Researcher: The target is a DUF1499 domain-containing protein from Alphaproteobacteria.

Target sequence: MDFKTFKLTRKPNQFLIAPEGHCQNATPHAAPKTYSVDAQKLEDTFADVALAEPRVTRKQADDGQREFVQRSALMRFPDTITFEAMDLGDGSSTFAIYSRSKVGHSDLGVNRKRIESWLKKLDAALT

Starting minibinder: DRLEEEYKKFKKLARSLGVSDETYEKAKSIMKKGYKDKDLSNEDVFFDFLNDFLRLIDFVAENQ

Predicted starting complex, target first:
Amino acid sequence: MDFKTFKLTRKPNQFLIAPEGHCQNATPHAAPKTYSVDAQKLEDTFADVALAEPRVTRKQADDGQREFVQRSALMRFPDTITFEAMDLGDGSSTFAIYSRSKVGHSDLGVNRKRIESWLKKLDAALT
Amino acid sequence: DRLEEEYKKFKKLARSLGVSDETYEKAKSIMKKGYKDKDLSNEDVFFDFLNDFLRLIDFVAENQ
Repeated sequence: MDFKTFKLTRKPNQFLIAPEGHCQNATPHAAPKTYSVDAQKLEDTFADVALAEPRVTRKQADDGQREFVQRSALMRFPDTITFEAMDLGDGSSTFAIYSRSKVGHSDLGVNRKRIESWLKKLDAALT
Repeated sequence: DRLEEEYKKFKKLARSLGVSDETYEKAKSIMKKGYKDKDLSNEDVFFDFLNDFLRLIDFVAENQ
């Protein structure tokens, strides 16, 4: 996906974290933190966290991105998670992440809760 | 109980989306059957249940 040009939908079934200026046609719901590792390490560690979650599979993604699908337990409704790590030029890194539901109008905060939970695990894995 | 309160909310949502009470009860039955061996007192299981049910209702409303 293209973080620079994409638009958020009007539905409350999505959550976006991105650095200022990274999204030109979407307003992020929150800002990312920075990490004392390079973008490749950040990306690989995030992928490990995501794939350890139940019902998560890899999806083919653009260069510099990792994309995952998590399906709901019974009905298998898909949510898509796109992660893009970027170097800050000093050996540190930050990220953009977008989690959204393909089906339905409201997710009862599932996409926000997923991102918060996975980022907490990412932080723990890099400590 | 908390589950019964959520059923009331889902029934109101289904009606607002034009889903018949008959179709809603079928969807509810699918959810009960699919979760019969799951521990709904576990918060992660309960959240999965609510998420699946909400999406099932949206799905049947879109495909009626």

Modeller: None of these binders has been made or tested; all structures and binding effects are predictions.

Researcher: What does D52→Y/L56→W do to the binder?

Modeller: Computed binding goes down sharply. In the parent sequence, D52 on helix 3 hydrogen-bonds to the target's S72 and the backbone of A73, L74 and M75, while L56 rests against the target's M75 and F77. The mutant has no reliable docked position. Lost hydrogen bonds, added bulk or both could be responsible.

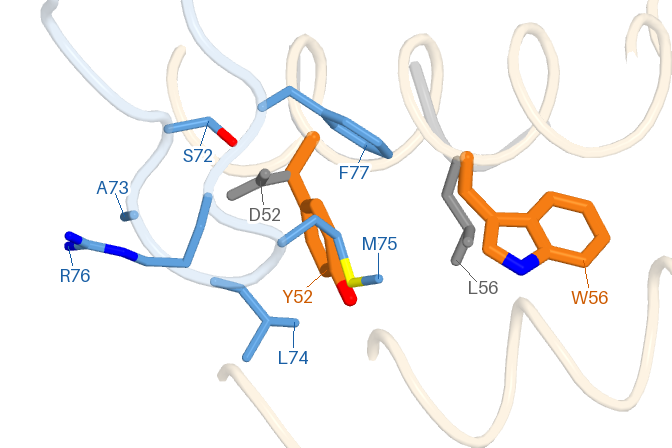
D52→Y/L56→W overlaid on the parent's pose near target S72–F77, with old side chains gray, new ones orange and target residues blue. The close-ups each come from a single predicted structure, whose polar contacts are dashed; only those that persist from model to model count as bonds in the text.

Researcher: And F59→V, further along that helix?

Modeller: Predicted binding is essentially unchanged. Valine keeps phenylalanine's contact with target F77 and also touches V103, so a ring seems unnecessary here. The parent sequence stays.

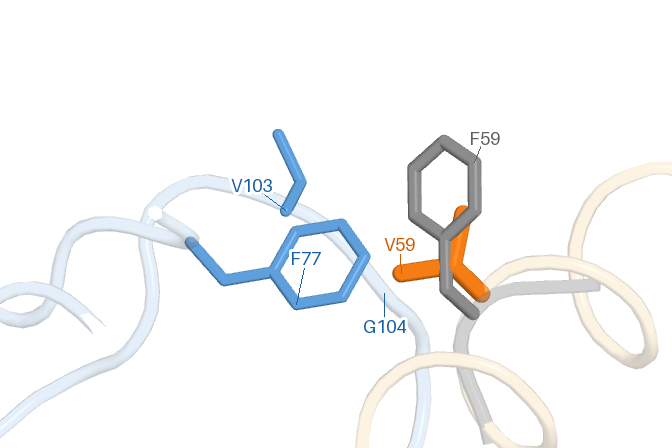
F59→V by target F77, V103 and G104, with the old binder overlaid on the new pose.

Researcher: How about F47→L/D52→W?

Modeller: This is a much poorer predicted binder, and its placement is uncertain. F47, also on helix 3, lies against target V110 and K113, and leucine offers less surface. Tryptophan removes D52's carboxylate. The two effects can't be separated.

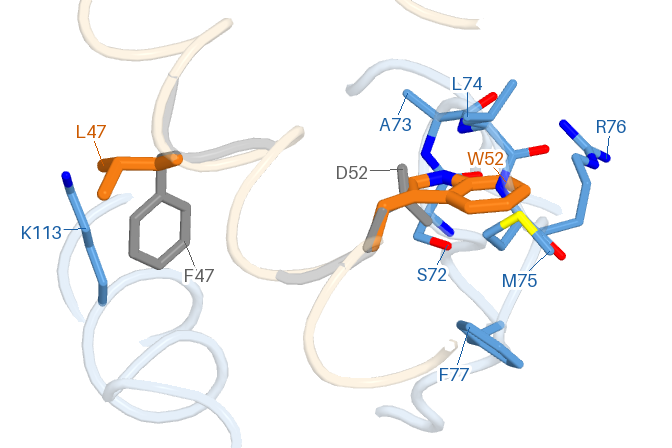
F47→L/D52→W overlaid on the parent's pose, with target S72–F77 and K113.

Researcher: What if the pair is D48→Q/D52→W?

Modeller: It is predicted to bind far worse, with no dependable pose. Binder D48 forms a salt bridge with the target's R55 and touches its A73. Neutral glutamine cannot keep that charge pairing, although losing D52 might be enough by itself.

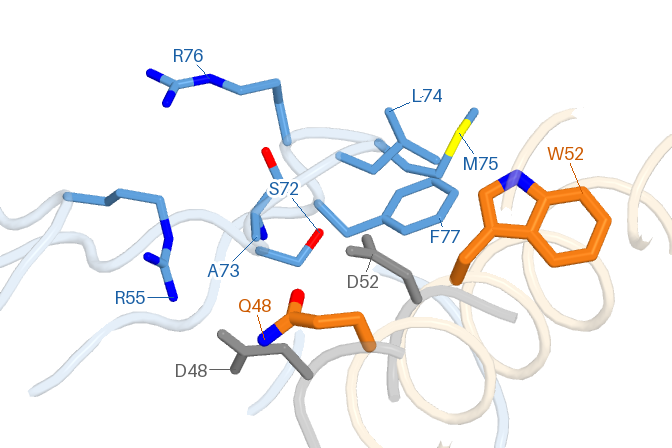
D48→Q/D52→W superimposed on the parent's pose, with target R55 and S72–F77.

Researcher: What about G34→P, in helix 2?

Modeller: Computed binding goes down. G34 only grazes target L74, and the mutant can't be placed with confidence. Proline lacks the amide hydrogen a helix needs, so it may distort the stretch where binder M31 and Y35 meet L74.

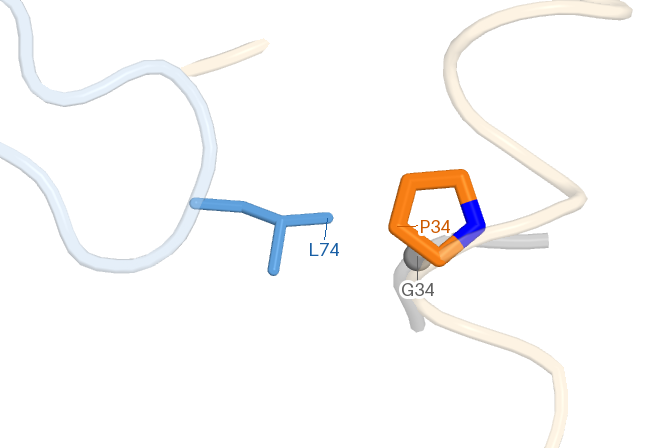
G34→P beside target L74.

Researcher: And D52→L alone?

Modeller: It makes a far poorer predicted binder, again without a settled pose. Leucine is close to aspartate in size but cannot accept hydrogen bonds. That suggests the target's S72 and neighbouring loop backbone need a polar partner, despite the greasy side chains around them.

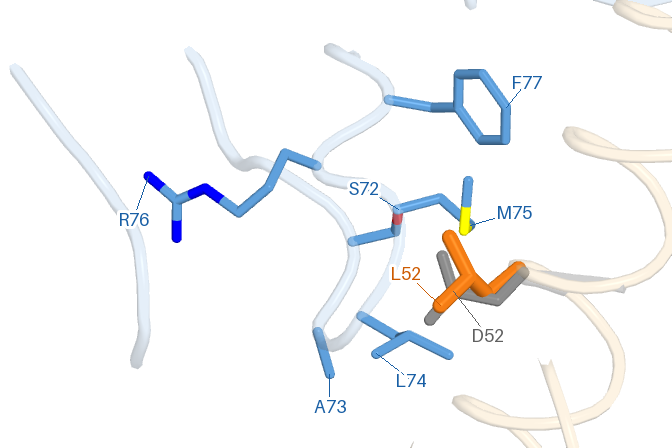
D52→L overlaid on the parent's pose, against target S72–F77.

Researcher: What happens with D52→E?

Modeller: Computed binding goes up sharply, and this becomes the parent sequence. Glutamate keeps the hydrogen bonds to target S72 and the L74 and M75 backbone, gives up the one to A73, and now reaches F77. Elsewhere, binder D44 gains a salt bridge with target K113, while binder M31 leaves L74. The extra methylene probably lets the carboxylate serve the loop while the helix sits more favorably.

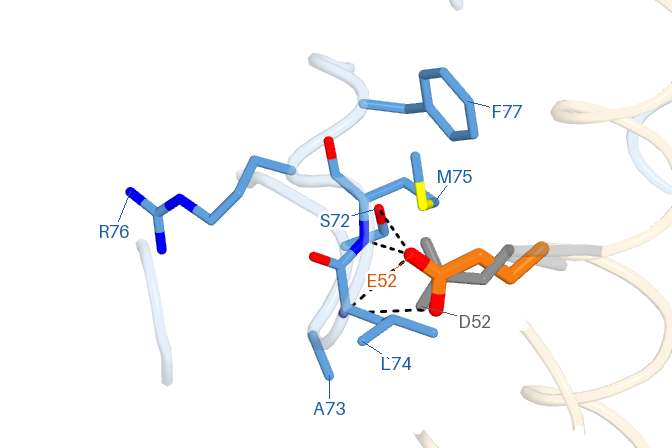
D52→E with target S72–F77.

Researcher: How does G34→M/D58→K fare?

Modeller: The mutant is predicted to bind much worse, and no pose is trustworthy. D58, on helix 3, touches target G104 and hydrogen-bonds to the H105 backbone, where lysine cannot act as an acceptor. Methionine might also crowd target L74, so neither change takes the blame alone.

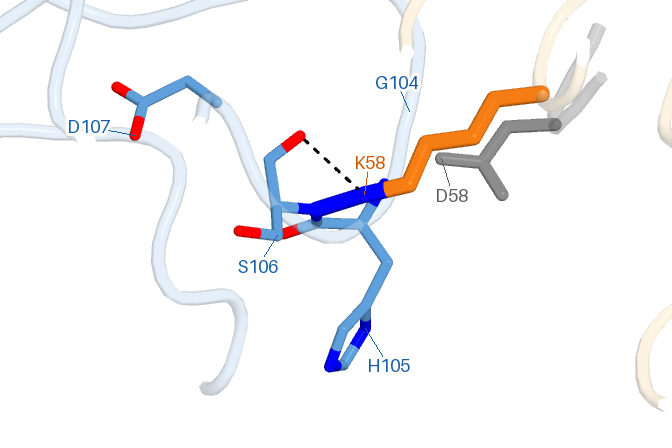
D58→K by target G104, H105, S106 and D107.

Researcher: And F59→Y?

Modeller: Computed binding holds about level, so the change isn't kept. Both rings contact target F77 and V103, and the hydroxyl finds no partner. Binder R55 no longer sits close to the target's like-charged R114, with no evident benefit.

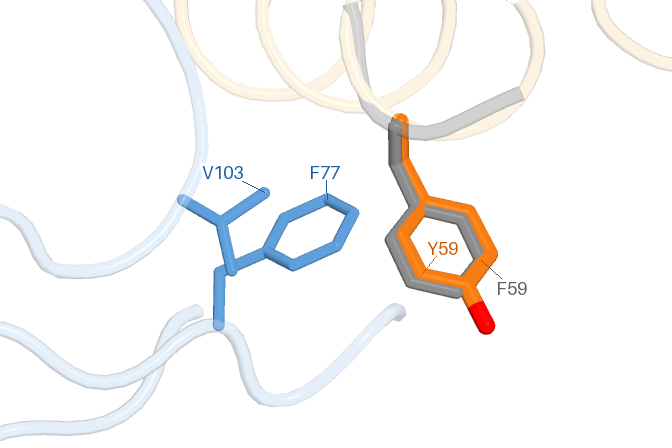
F59→Y next to target F77 and V103.

Researcher: What does L56→P do?

Modeller: It gives a much poorer predicted binder with no convincing docked arrangement. Leucine covers target M75 and F77. Proline probably both shrinks that hydrophobic contact and bends helix 3, which carries most of the interface.

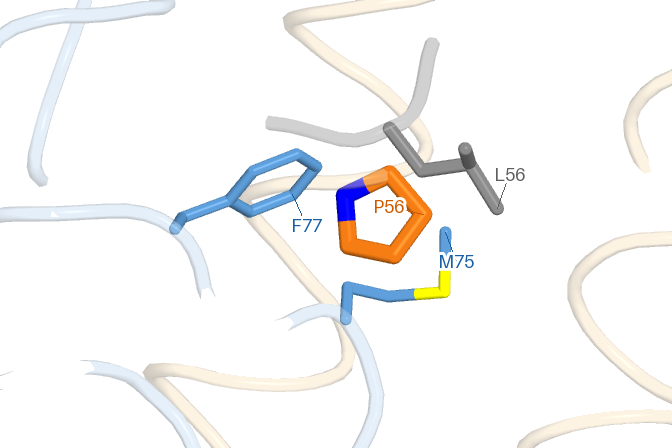
L56→P near target M75 and F77.

Researcher: And L56→F/E62→D?

Modeller: This one is a better predicted binder, and both changes enter the parent sequence. F56 meets the same target M75 and F77, perhaps covering them more fully with its ring. Position 62, late in helix 3, has no lasting contact either way. Binder R55 also loses its proximity to target R114, though that accompanied F59→Y without a gain. F56 is the likelier contributor, but no mutant isolates it.

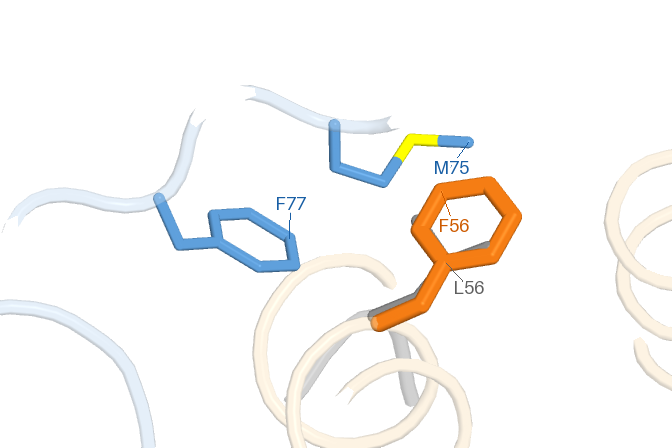
L56→F against target M75 and F77.

Researcher: What about D44→K/D48→S?

Modeller: Computed binding goes down. Lysine at 44, early in helix 3, removes the salt bridge to target K113. D48 has no persistent contact in the current parent sequence, nor does serine. The lost charge pair is the plausible cause, though the changes come together.

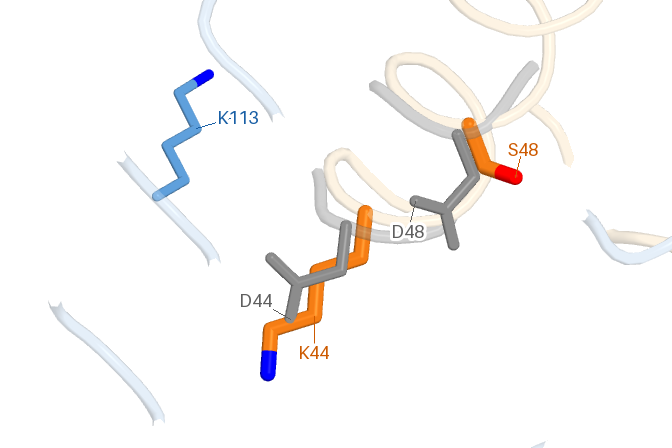
D44→K/D48→S with target K113.

Researcher: How does F47→Y compare?

Modeller: It is predicted to bind worse. Tyrosine keeps the packing against target L108, V110 and K113 and even adds hydrogen bonds to the L108 and V110 backbone. The contacts don't explain the drop; perhaps burying the hydroxyl costs more than those bonds return.

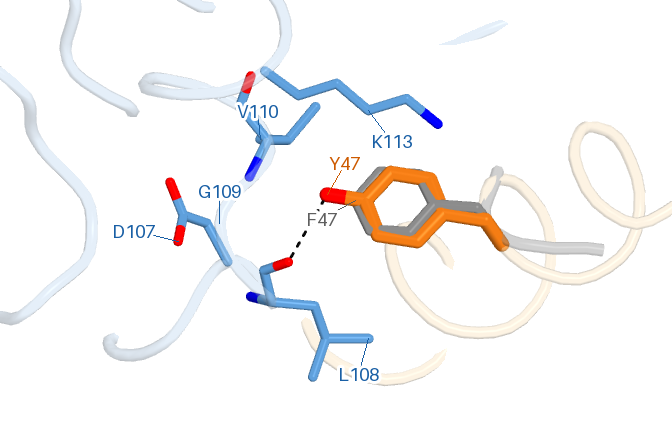
F47→Y among target D107–V110 and K113.

Researcher: And F10→Y, in helix 1?

Modeller: There is no real change in predicted binding. F10 makes no steady contact, and tyrosine merely brushes target L108. Binder R55 loses its hydrogen bond to target S101, apparently at little cost. The parent sequence stands.

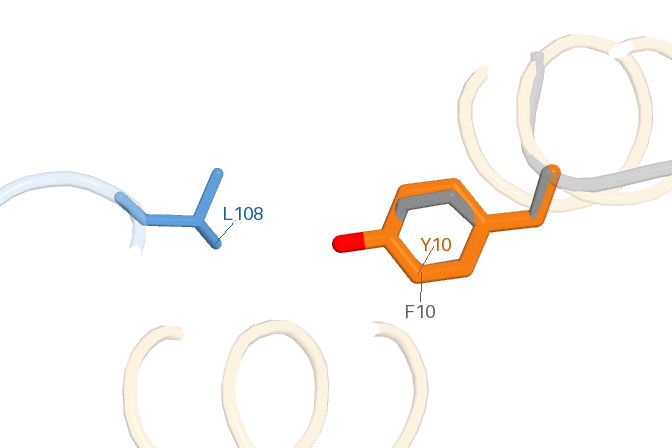
F10→Y near target L108.

Researcher: What comes of V19→I/K32→E?

Modeller: It is predicted to bind about as well as the parent sequence and isn't carried forward. Neither position 19, in a loop, nor 32, in helix 2, engages the target before or after, which probably explains why even a charge reversal is tolerated.

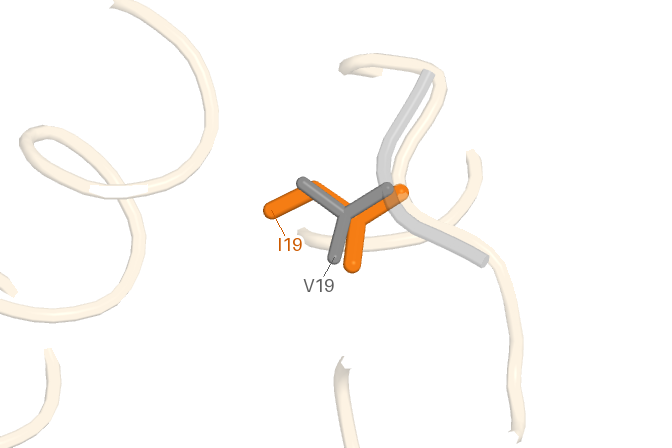
V19→I, with no target residue close enough to draw.

Researcher: And R55→E/F59→K?

Modeller: Computed binding goes down steeply, and the pose becomes uncertain. Binder R55, in the middle of helix 3, lies on target F77, forms a salt bridge with D79 and hydrogen-bonds to S101. Glutamate would face D79 with the same charge, while lysine at 59 would bring a charge to the hydrophobic F77 and V103. Either could hurt.

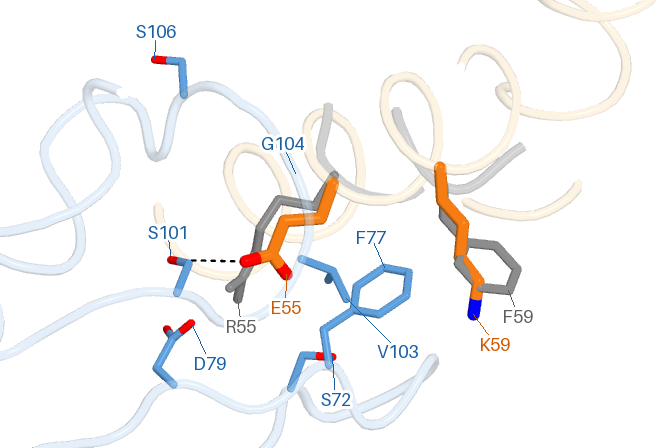
R55→E/F59→K with nearby target residues including F77, D79, S101 and V103.

Researcher: What about F47→L/R55→Y?

Modeller: The result is a far poorer predicted binder. Y55 still touches target F77 and hydrogen-bonds to D79 and S101, but has no charge for the salt bridge. L47 keeps target K113 and loses L108 and V110. Binder L50 picks up L108, while binder L54 loses it and F59 loses target V103. Both the missing charge and the thinner packing may contribute.

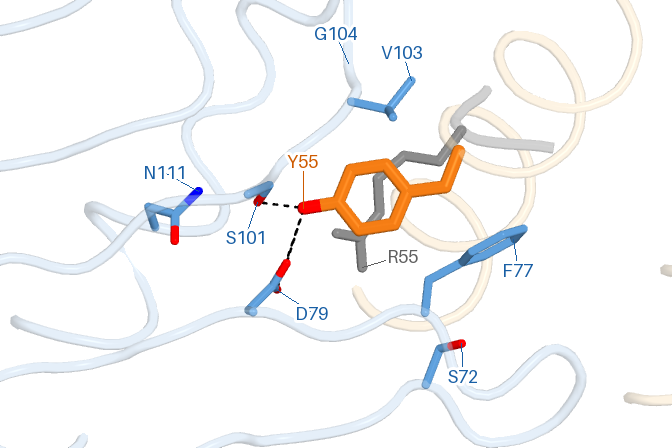
R55→Y with surrounding target residues including F77, D79 and S101.

Researcher: Which design comes out best overall?

Modeller: The one carrying D52→E/L56→F/E62→D. It is predicted to bind far better than the start, with a confidently modelled interface.

Its sequence: DRLEEEYKKFKKLARSLGVSDETYEKAKSIMKKGYKDKDLSNEDVFFDFLNEFLRFIDFVADNQ

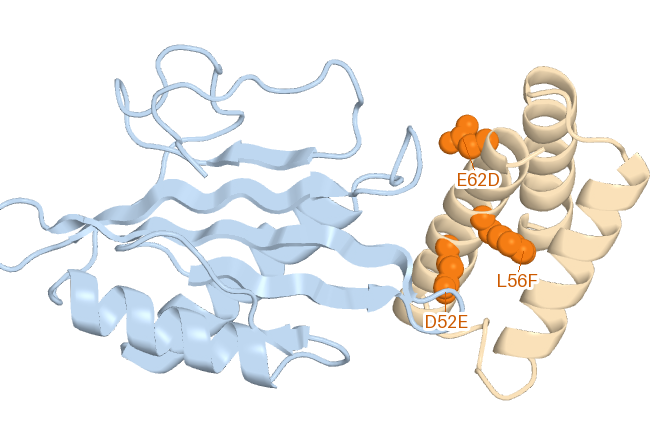
The final complex, target pale blue and binder pale orange, with side chains that differ from the start as orange spheres.

Researcher: So what does this target want from a binder?

Modeller: The predictions favor an intact helix 3 mixing charged anchors with hydrophobic packing. The clearest preference is a carboxylate at binder position 52, ideally glutamate, facing target S72 and the L74–M75 backbone. On evidence from paired changes, they also favor arginine at 55 for target D79, and aspartate at 44 for K113 and at 58 for the H105 backbone.

For packing, they favor phenylalanine at binder position 47 against target L108, V110 and K113, and probably at 56 against M75 and F77. Position 59 accepts phenylalanine, valine or tyrosine. Binder Y35, N51 and L54 complete the interface, but no mutant varies them.

The predictions argue against hydrophobic replacements at 52, tyrosine at 47, proline in the contacting helices, and charge reversals at the anchors.